# Antibody substitutions at the strand surface of a PilZ domain protein

A phenylalanine stands out on the β-strands of this bacterial PilZ domain protein, among aliphatic side chains, glutamines and glutamates. An antibody Fv directed at this surface was varied one substitution at a time, each variant being compared with the parent sequence, meaning the best design up to that point. All structures and binding effects here are computational estimates that only experiments could confirm.

Target sequence: MVEKRKTGRSKKRLSLRFGTDTPSRLAFTEDVSPRGLFIKTTNLCPPGTLIQIELELPDSEPVFLEGMVRWSKKVPPQVIHLVRKSGMGIKITQFIAGEERYRRFIDELRRTP

Starting Fv: VH: EVQLVESGGGLVQPGGSLRLSCAASGFTISDQRIHWVRQAPGKGLEWVASIYPSDGSTSYADSVKGRFTISADTSKNTAYLQMNSLRAEDTAVYYCARKAFGAFLYWGQGTLVTVSS VL: DIQMTQSPSSLSASVGDRVTITCRASQSISNGVAWYQQKPGKAPKLLIYSDNILVSGVPSRFSGSRSGTDFTLTISSLQPEDFATYYCQQDSGSTATFGQGTKVEIK

Predicted starting complex, target first:
Amino acid sequence: MVEKRKTGRSKKRLSLRFGTDTPSRLAFTEDVSPRGLFIKTTNLCPPGTLIQIELELPDSEPVFLEGMVRWSKKVPPQVIHLVRKSGMGIKITQFIAGEERYRRFIDELRRTP
Amino acid sequence: EVQLVESGGGLVQPGGSLRLSCAASGFTISDQRIHWVRQAPGKGLEWVASIYPSDGSTSYADSVKGRFTISADTSKNTAYLQMNSLRAEDTAVYYCARKAFGAFLYWGQGTLVTVSS
Amino acid sequence: DIQMTQSPSSLSASVGDRVTITCRASQSISNGVAWYQQKPGKAPKLLIYSDNILVSGVPSRFSGSRSGTDFTLTISSLQPEDFATYYCQQDSGSTATFGQGTKVEIK
């Protein structure tokens, strides 16, 4: 039985494009949940920023969503190649397209390792 | 949640001036392109102007160029449309809007500007 | 500049009818086209973006397509709540162009 947590995060690497005006920057998730994403990137946006995300799912159509940057973590340049933890915690604020595909995908991850 | 609220509409004489405000809540406008779109009574939608506050870049429709100025005050999370040399054909409901994926997903409720003697 | 010529300007239809609305771009465009529904006294509501991507929560009877410079919105089986005015919109990034609108009225 999967233990329920408040965030419900699953470690999963998915390709995406993101941006504030257009979703042009490539990145990857490190964690996904029903209501949030962690995006690994050095192209950081400050907390409170809305970003557009085109999220690729395995063997299905992309998910199009907006998220609010809740926090961003910048790794100092001197250690960035050692840590590789720069990124942004995103709260999903709205699905524009593909919400059911995303929900099914997340449910599948939480049932299977 | 994410909201855009227009204000500042009203009755003004031809040749007059008026400033509209677009107050944003639920997000910061500094890195968001804010648009104005208008609709004359009984007519279609017409894009008017946009601003990207972080770099200050602006665009204007030819019908308003030289008369209207879009601006933003990021400390107040508000965009403005200064309308000068107003004409009867500027009579419209003015919407503040924001794009996502090339389309206007978020709209305010509009503010009416009437230019009449 | 790109003009979007929308047709027809109005149409009358019955519940259950298939309705098709067309926008023609004055030249080839690489960006997608969006479609909006507007009811009196309300702001426009986005239905479709990027030609054919349906916004979440919009009924599946709405669809969009592109053929060359022609863009279409189709309602496969018109419902009472679909009587409204519809607009197409071309995206130029910092600017936009709207079609003139199509009023869909009850027959």

Residues are numbered sequentially along each chain, and antibody residues are labelled VH or VL. In the starting model, VH CDR-H3 lay across the strands carrying target Q52, F64, E66 and I96. CDR-H1 and CDR-H2 reached the loop containing target T20 and D21, while VL CDR-L2 and the adjoining framework met target F64 and I96.

## VL S56->T

VL S56, in CDR-L2, hydrogen-bonded to the backbone of target I96, including a link from its own backbone. With threonine there, the variant ranked about level with the parent sequence, and serine stayed.

Threonine kept those bonds and also reached the backbone of target F95. Both residues offer a hydroxyl on a small side chain, so they probably did much the same job.

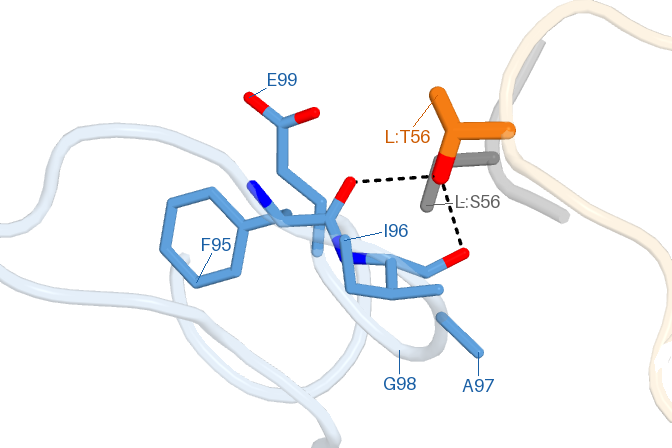
VL S56->T beside target F95, I96 and A97, with the old side chain in gray, the new one in orange and target residues in blue. Here and below, any dashes link polar atoms that lie close in one sampled model; some don't hold up in repeat predictions, and the text doesn't count them.

## VH L105->W

VH L105, in CDR-H3, packed against target I96. Replacing it with tryptophan was expected to reduce affinity, and the substitution was dropped.

Tryptophan still touched target I96, but the interface shifted. VH D31 and Y52 lost side-chain contact with target T20, and VH F101 lost its backbone hydrogen bond to target Q52. New contacts formed around target P46, G48 and L50. The bulky indole may have pushed the antibody out of its original seating.

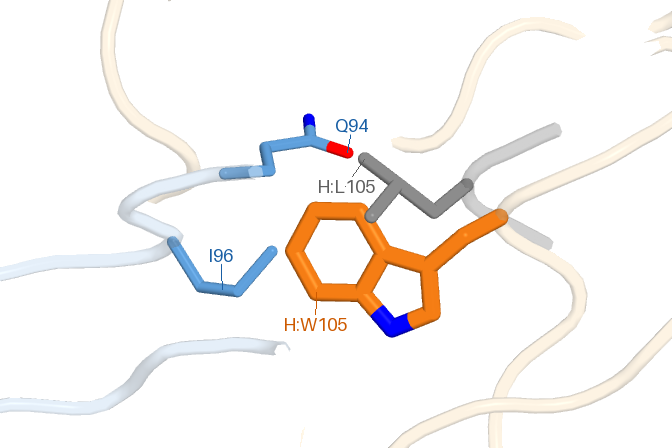
VH L105->W with target Q94 and I96.

## VH F101->R

VH F101, also in CDR-H3, nestled among target P23, Q52, I53, F64, L65 and I96, and its backbone hydrogen-bonded to target Q52. The arginine variant was predicted to bind more weakly and was set aside.

Arginine made hydrogen bonds to target D21 and Q52 and to the backbone of target I53 and L65, but gave up the packing on target P23, F64 and I96. The salt bridge from VH R33 to target D21 also disappeared. Polar bonds apparently could not replace an aromatic ring in this largely hydrophobic spot.

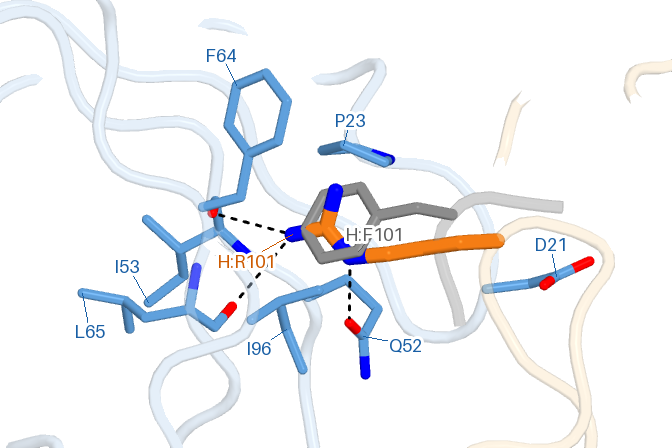
VH F101->R among target D21, P23, Q52, F64 and I96.

## VH F101->L

Leucine was then placed at VH F101, whose ring spanned the patch from target P23 to F64 and I96. This variant ranked far lower, so phenylalanine remained.

The modelling gave no reliable bound arrangement, leaving no new contacts to interpret. Leucine is hydrophobic but smaller and not flat, and it may have filled the space too poorly to anchor the loop.

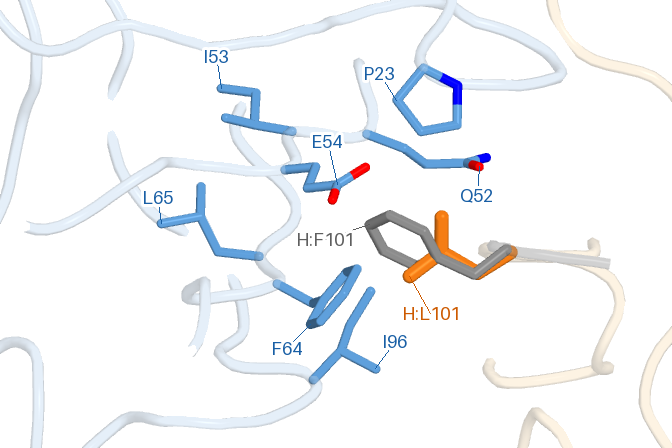
VH F101->L with target P23, Q52, F64, L65 and I96.

## VH A100->L

VH A100, the preceding CDR-H3 residue, touched only target Q52. Leucine here was expected to enhance affinity, and the variant became the parent sequence.

The longer side chain kept target Q52 and extended to target E66 and I96, although a backbone hydrogen bond between VH T28 and target G48 was lost. Leucine probably filled space that alanine had left empty. Glutamine and glutamate have methylene groups beneath their polar tips, and a nonpolar side chain can rest on these.

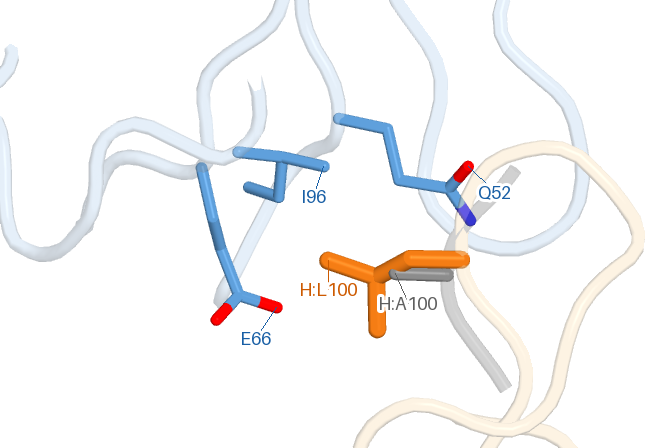
VH A100->L with target Q52, E66 and I96.

## VH L105->I

VH L105, still resting on target I96, was exchanged for its isomer isoleucine. The variant was predicted to bind more tightly and was carried forward.

Isoleucine packed on the same target residue, so the contacts do not explain the gain. Branching closer to the backbone may have improved the fit or steadied the loop. Taken with the tryptophan result, this suggested that the position called for a compact shape.

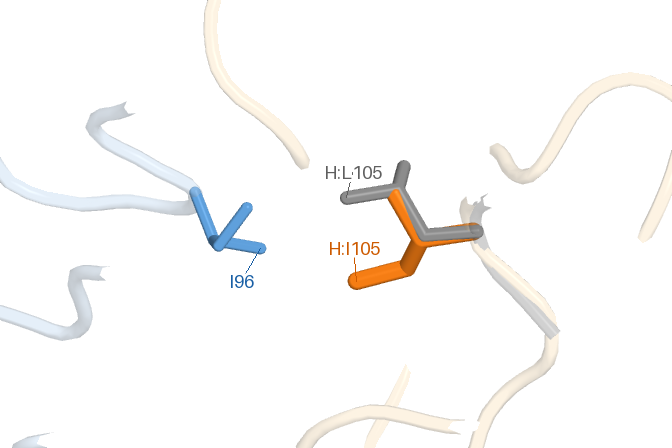
VH L105->I next to target I96.

## VH Y106->R

In the parent sequence, VH Y106 at the end of CDR-H3 hydrogen-bonded to target E66. Arginine left the predicted affinity essentially unchanged and was not adopted.

It formed a salt bridge with target E66 and a hydrogen bond to target Q94, and the backbone bond from VH T28 to target G48 returned. Charged groups pay a price for shedding water, which may have cancelled the benefit. VH R98 had also supplied target E66 with a positive partner from the start.

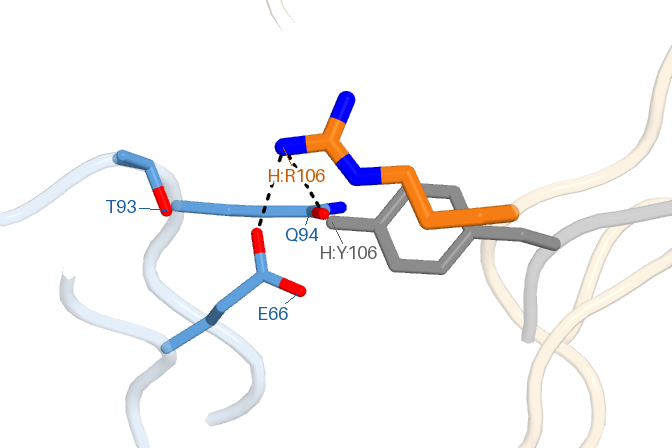
VH Y106->R with target E66, T93 and Q94.

## VL L54->T

VL L54, in CDR-L2, only grazed target I96 and A97. The threonine variant ranked alongside the parent sequence, which was kept.

Threonine was just as remote from those residues. A side chain so marginal to the interface probably had little to gain or lose by becoming smaller and more polar.

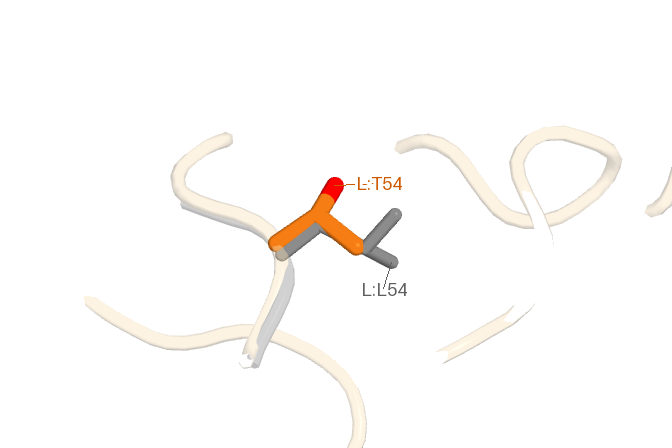
VL L54->T, with no target residue near enough to be drawn.

## VH L100->R

VH L100 lay against target Q52, E66 and I96. With arginine in its place, the Fv was predicted to bind much more weakly, and leucine was retained.

Arginine stayed on target Q52, formed a salt bridge with target E66 and hydrogen-bonded to the backbone of target T20. However, it left target I96, and packing was also lost between VH F101 and target L65 and between VH R33 and target D21. VL S56 lost a hydrogen bond as well. The long, charged side chain seemed to disturb its neighbours more than its new bonds could repay.

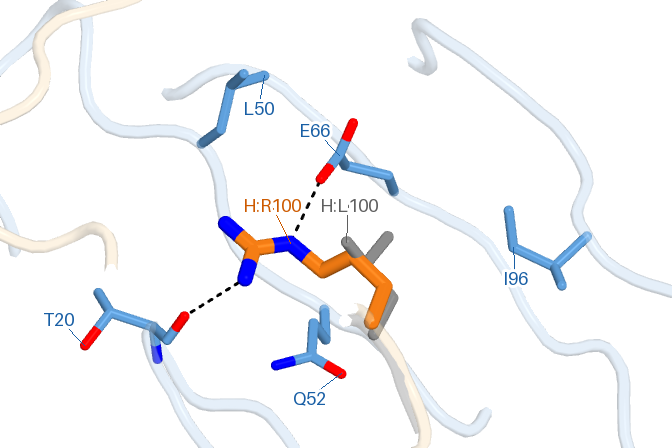
VH L100->R with target T20, L50, Q52, E66 and I96.

## VL S56->W

VL S56 bonded to the backbone of target I96 through both its backbone and its hydroxyl. The tryptophan variant ranked lower and was discarded.

Only the link between the backbones survived, and VL Y49 lost its packing on target A97. The large ring made no compensating contact, suggesting that this edge of the site suited a small polar group.

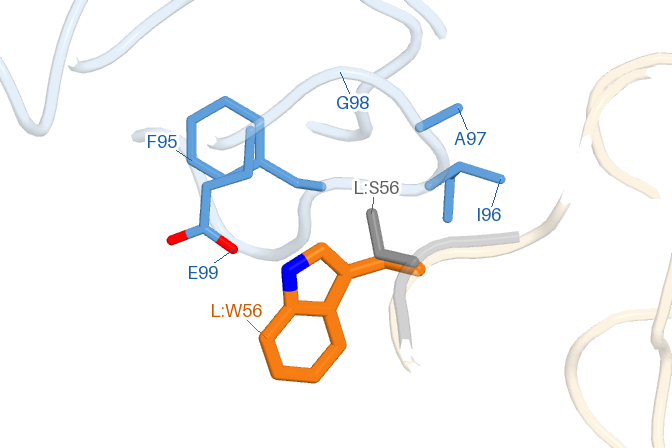
VL S56->W beside target F95, I96, A97, G98 and E99.

## VL Y49->L

VL Y49, a framework residue just before CDR-L2, packed on target F64, I96 and A97. Substituting leucine was expected to enhance affinity, and this variant took over as the parent sequence.

Leucine touched only target F64. Meanwhile, the hydroxyl of VL S56 moved from the backbone of target I96 to that of target G98 and E99. The smaller side chain may have let CDR-L2 settle more comfortably against the target, a reminder that a residue can touch less and still improve a prediction.

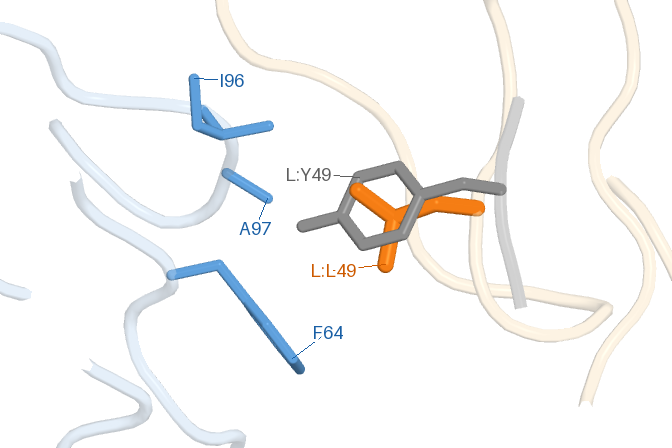
VL Y49->L with target F64, I96 and A97.

## VH F101->L on the updated parent sequence

VH F101 still contacted target P23, Q52, I53, F64, L65 and I96 when leucine was tried again, now alongside VH A100->L + VH L105->I + VL Y49->L. The variant was predicted to bind more weakly, and phenylalanine was kept.

This time the model could be interpreted. Leucine preserved the backbone bond to target Q52 and much of the packing, but no longer reached target I53 or L65. It apparently fell short of the depth that the aromatic ring filled.

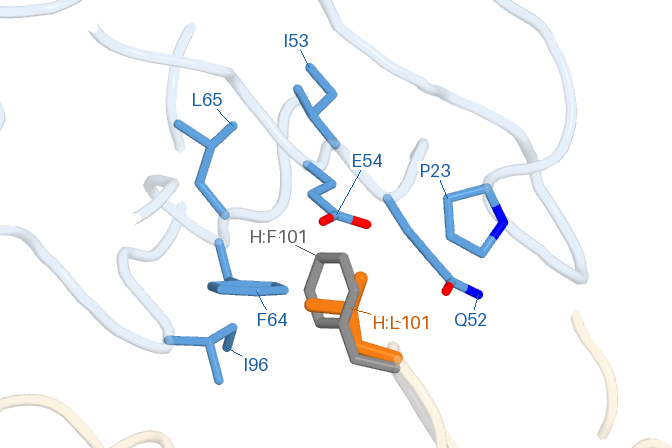
VH F101->L in the updated Fv, with target P23, Q52, I53, F64, L65 and I96.

## VH L100->W

In the current parent sequence, VH L100 rested on target Q52 and E66. Tryptophan was expected to reduce affinity and was not taken further.

The indole kept both contacts, added target L50 and I51, and hydrogen-bonded to the backbone of target T20. Yet VH F101 came away from target P23, and the VL S56 hydroxyl slipped from target G98 and E99 back to I96. As with arginine, a larger residue seemed to win its own contacts at the expense of others.

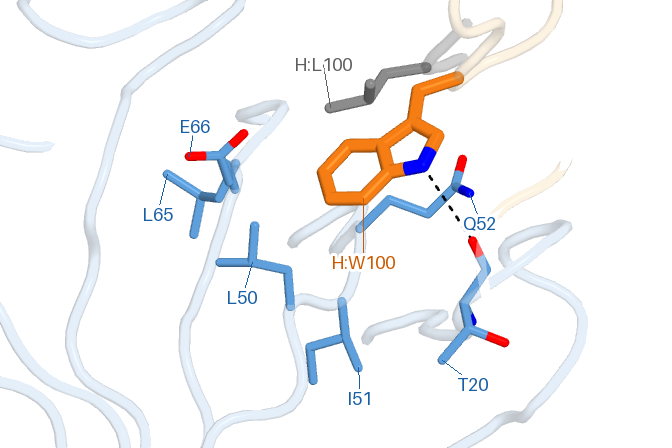
VH L100->W with target T20, L50, I51, Q52 and E66.

## VL L54->I

VL L54 now brushed only target A97. Isoleucine made no appreciable difference to the ranking, so leucine stayed.

The new side chain was equally peripheral. Together with the threonine variant, this suggested that the target scarcely sensed the side chain at this position.

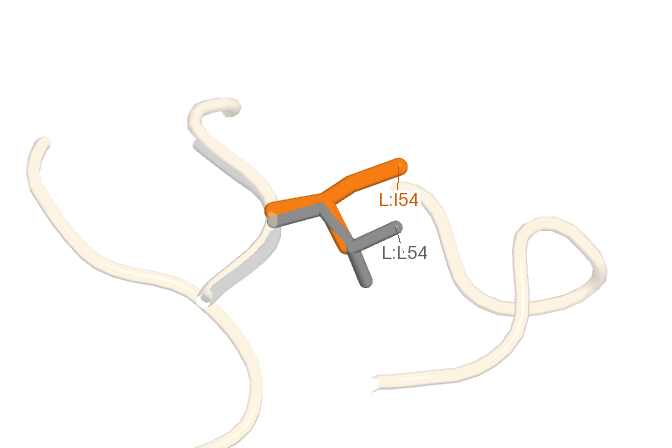
VL L54->I, with no target residue within drawing distance.

## VL S56->N

VL S56 had a backbone link to target I96, and its hydroxyl bonded to the backbone of target G98 and E99. The asparagine variant was predicted to bind about as tightly, and the parent sequence stood.

Asparagine kept the bonds to target I96 and G98, hydrogen-bonded to the target E99 side chain, and packed on target I96 and A97. These additions brought no clear benefit. Small polar residues appeared largely interchangeable here.

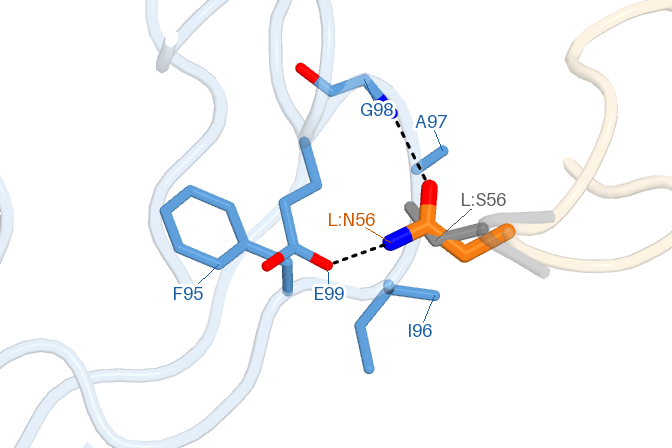
VL S56->N beside target I96, A97, G98 and E99.

## VH Y52->L

VH Y52, in CDR-H2, hydrogen-bonded to target T20 and packed on target D21. The leucine variant ranked about the same and was not carried forward.

Leucine lost the hydrogen bond and hardly reached target D21. The tyrosine contacts probably contributed little, perhaps because water can readily satisfy polar groups on a loop.

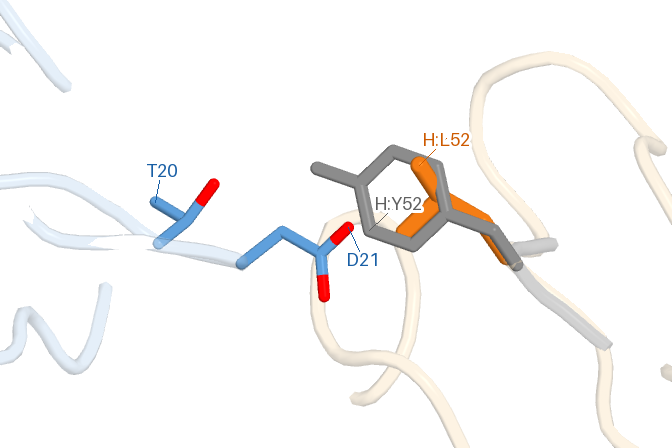
VH Y52->L with target T20 and D21.

## VH L100->Y

VH L100, lying on target Q52 and E66, was changed to tyrosine. The variant ranked lower, and leucine held its place.

Tyrosine packed on target Q52, F64, L65 and I96 and hydrogen-bonded to the backbone of target I53 and L65, entering the area occupied by VH F101. That residue lost target L65 and I96, and VL S56 lost its bond to target G98. New contacts from VH K99 to target Q52 and from VH Y106 to target Q94 did not make up the difference. The adjacent rings probably competed for the same space.

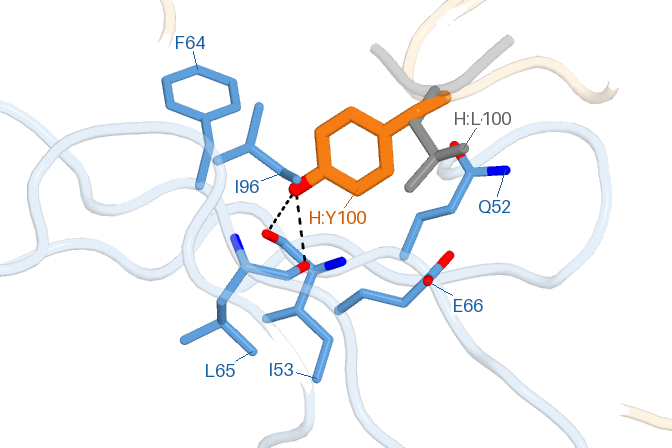
VH L100->Y with target Q52, I53, F64, L65, E66 and I96.

## The resulting Fv

The best design combined VH A100->L + VH L105->I + VL Y49->L. It ranked far higher than the starting Fv, and its interface was predicted with confidence.

Final Fv: VH: EVQLVESGGGLVQPGGSLRLSCAASGFTISDQRIHWVRQAPGKGLEWVASIYPSDGSTSYADSVKGRFTISADTSKNTAYLQMNSLRAEDTAVYYCARKLFGAFIYWGQGTLVTVSS VL: DIQMTQSPSSLSASVGDRVTITCRASQSISNGVAWYQQKPGKAPKLLILSDNILVSGVPSRFSGSRSGTDFTLTISSLQPEDFATYYCQQDSGSTATFGQGTKVEIK

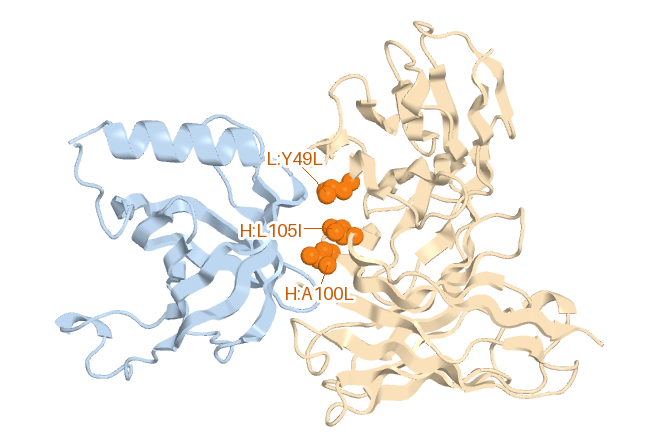
The whole final complex, with the target in pale blue, the Fv in pale orange and the substituted side chains as orange spheres.

## What the predictions favor against this target

The predictions favored a hydrophobic CDR-H3 fitted closely to the patch around target Q52, F64 and I96. At its center, VH position 101 needed phenylalanine, which neither leucine nor arginine could replace. VH position 100 did best with a medium aliphatic side chain over target Q52 and E66, and VH position 105 with isoleucine against target I96. At VL position 49, leucine on target F64 was preferred to tyrosine.

Around this core, the final model retained salt bridges from VH R33 to target D21 and from VH R98 to target E66, though neither residue was varied. VL position 56 suited a small polar residue able to bond with the backbone around target I96 to E99. VH positions 52 and 106 and VL position 54 tolerated the substitutions tried without gaining from them.

The predictions argued against arginine at VH 100 or 101, a smaller side chain at VH 101, and bulky aromatics at VH 100, VH 105 or VL 56. Extra hydrogen bonds or salt bridges brought no predicted advantage when they came at the cost of the central packing.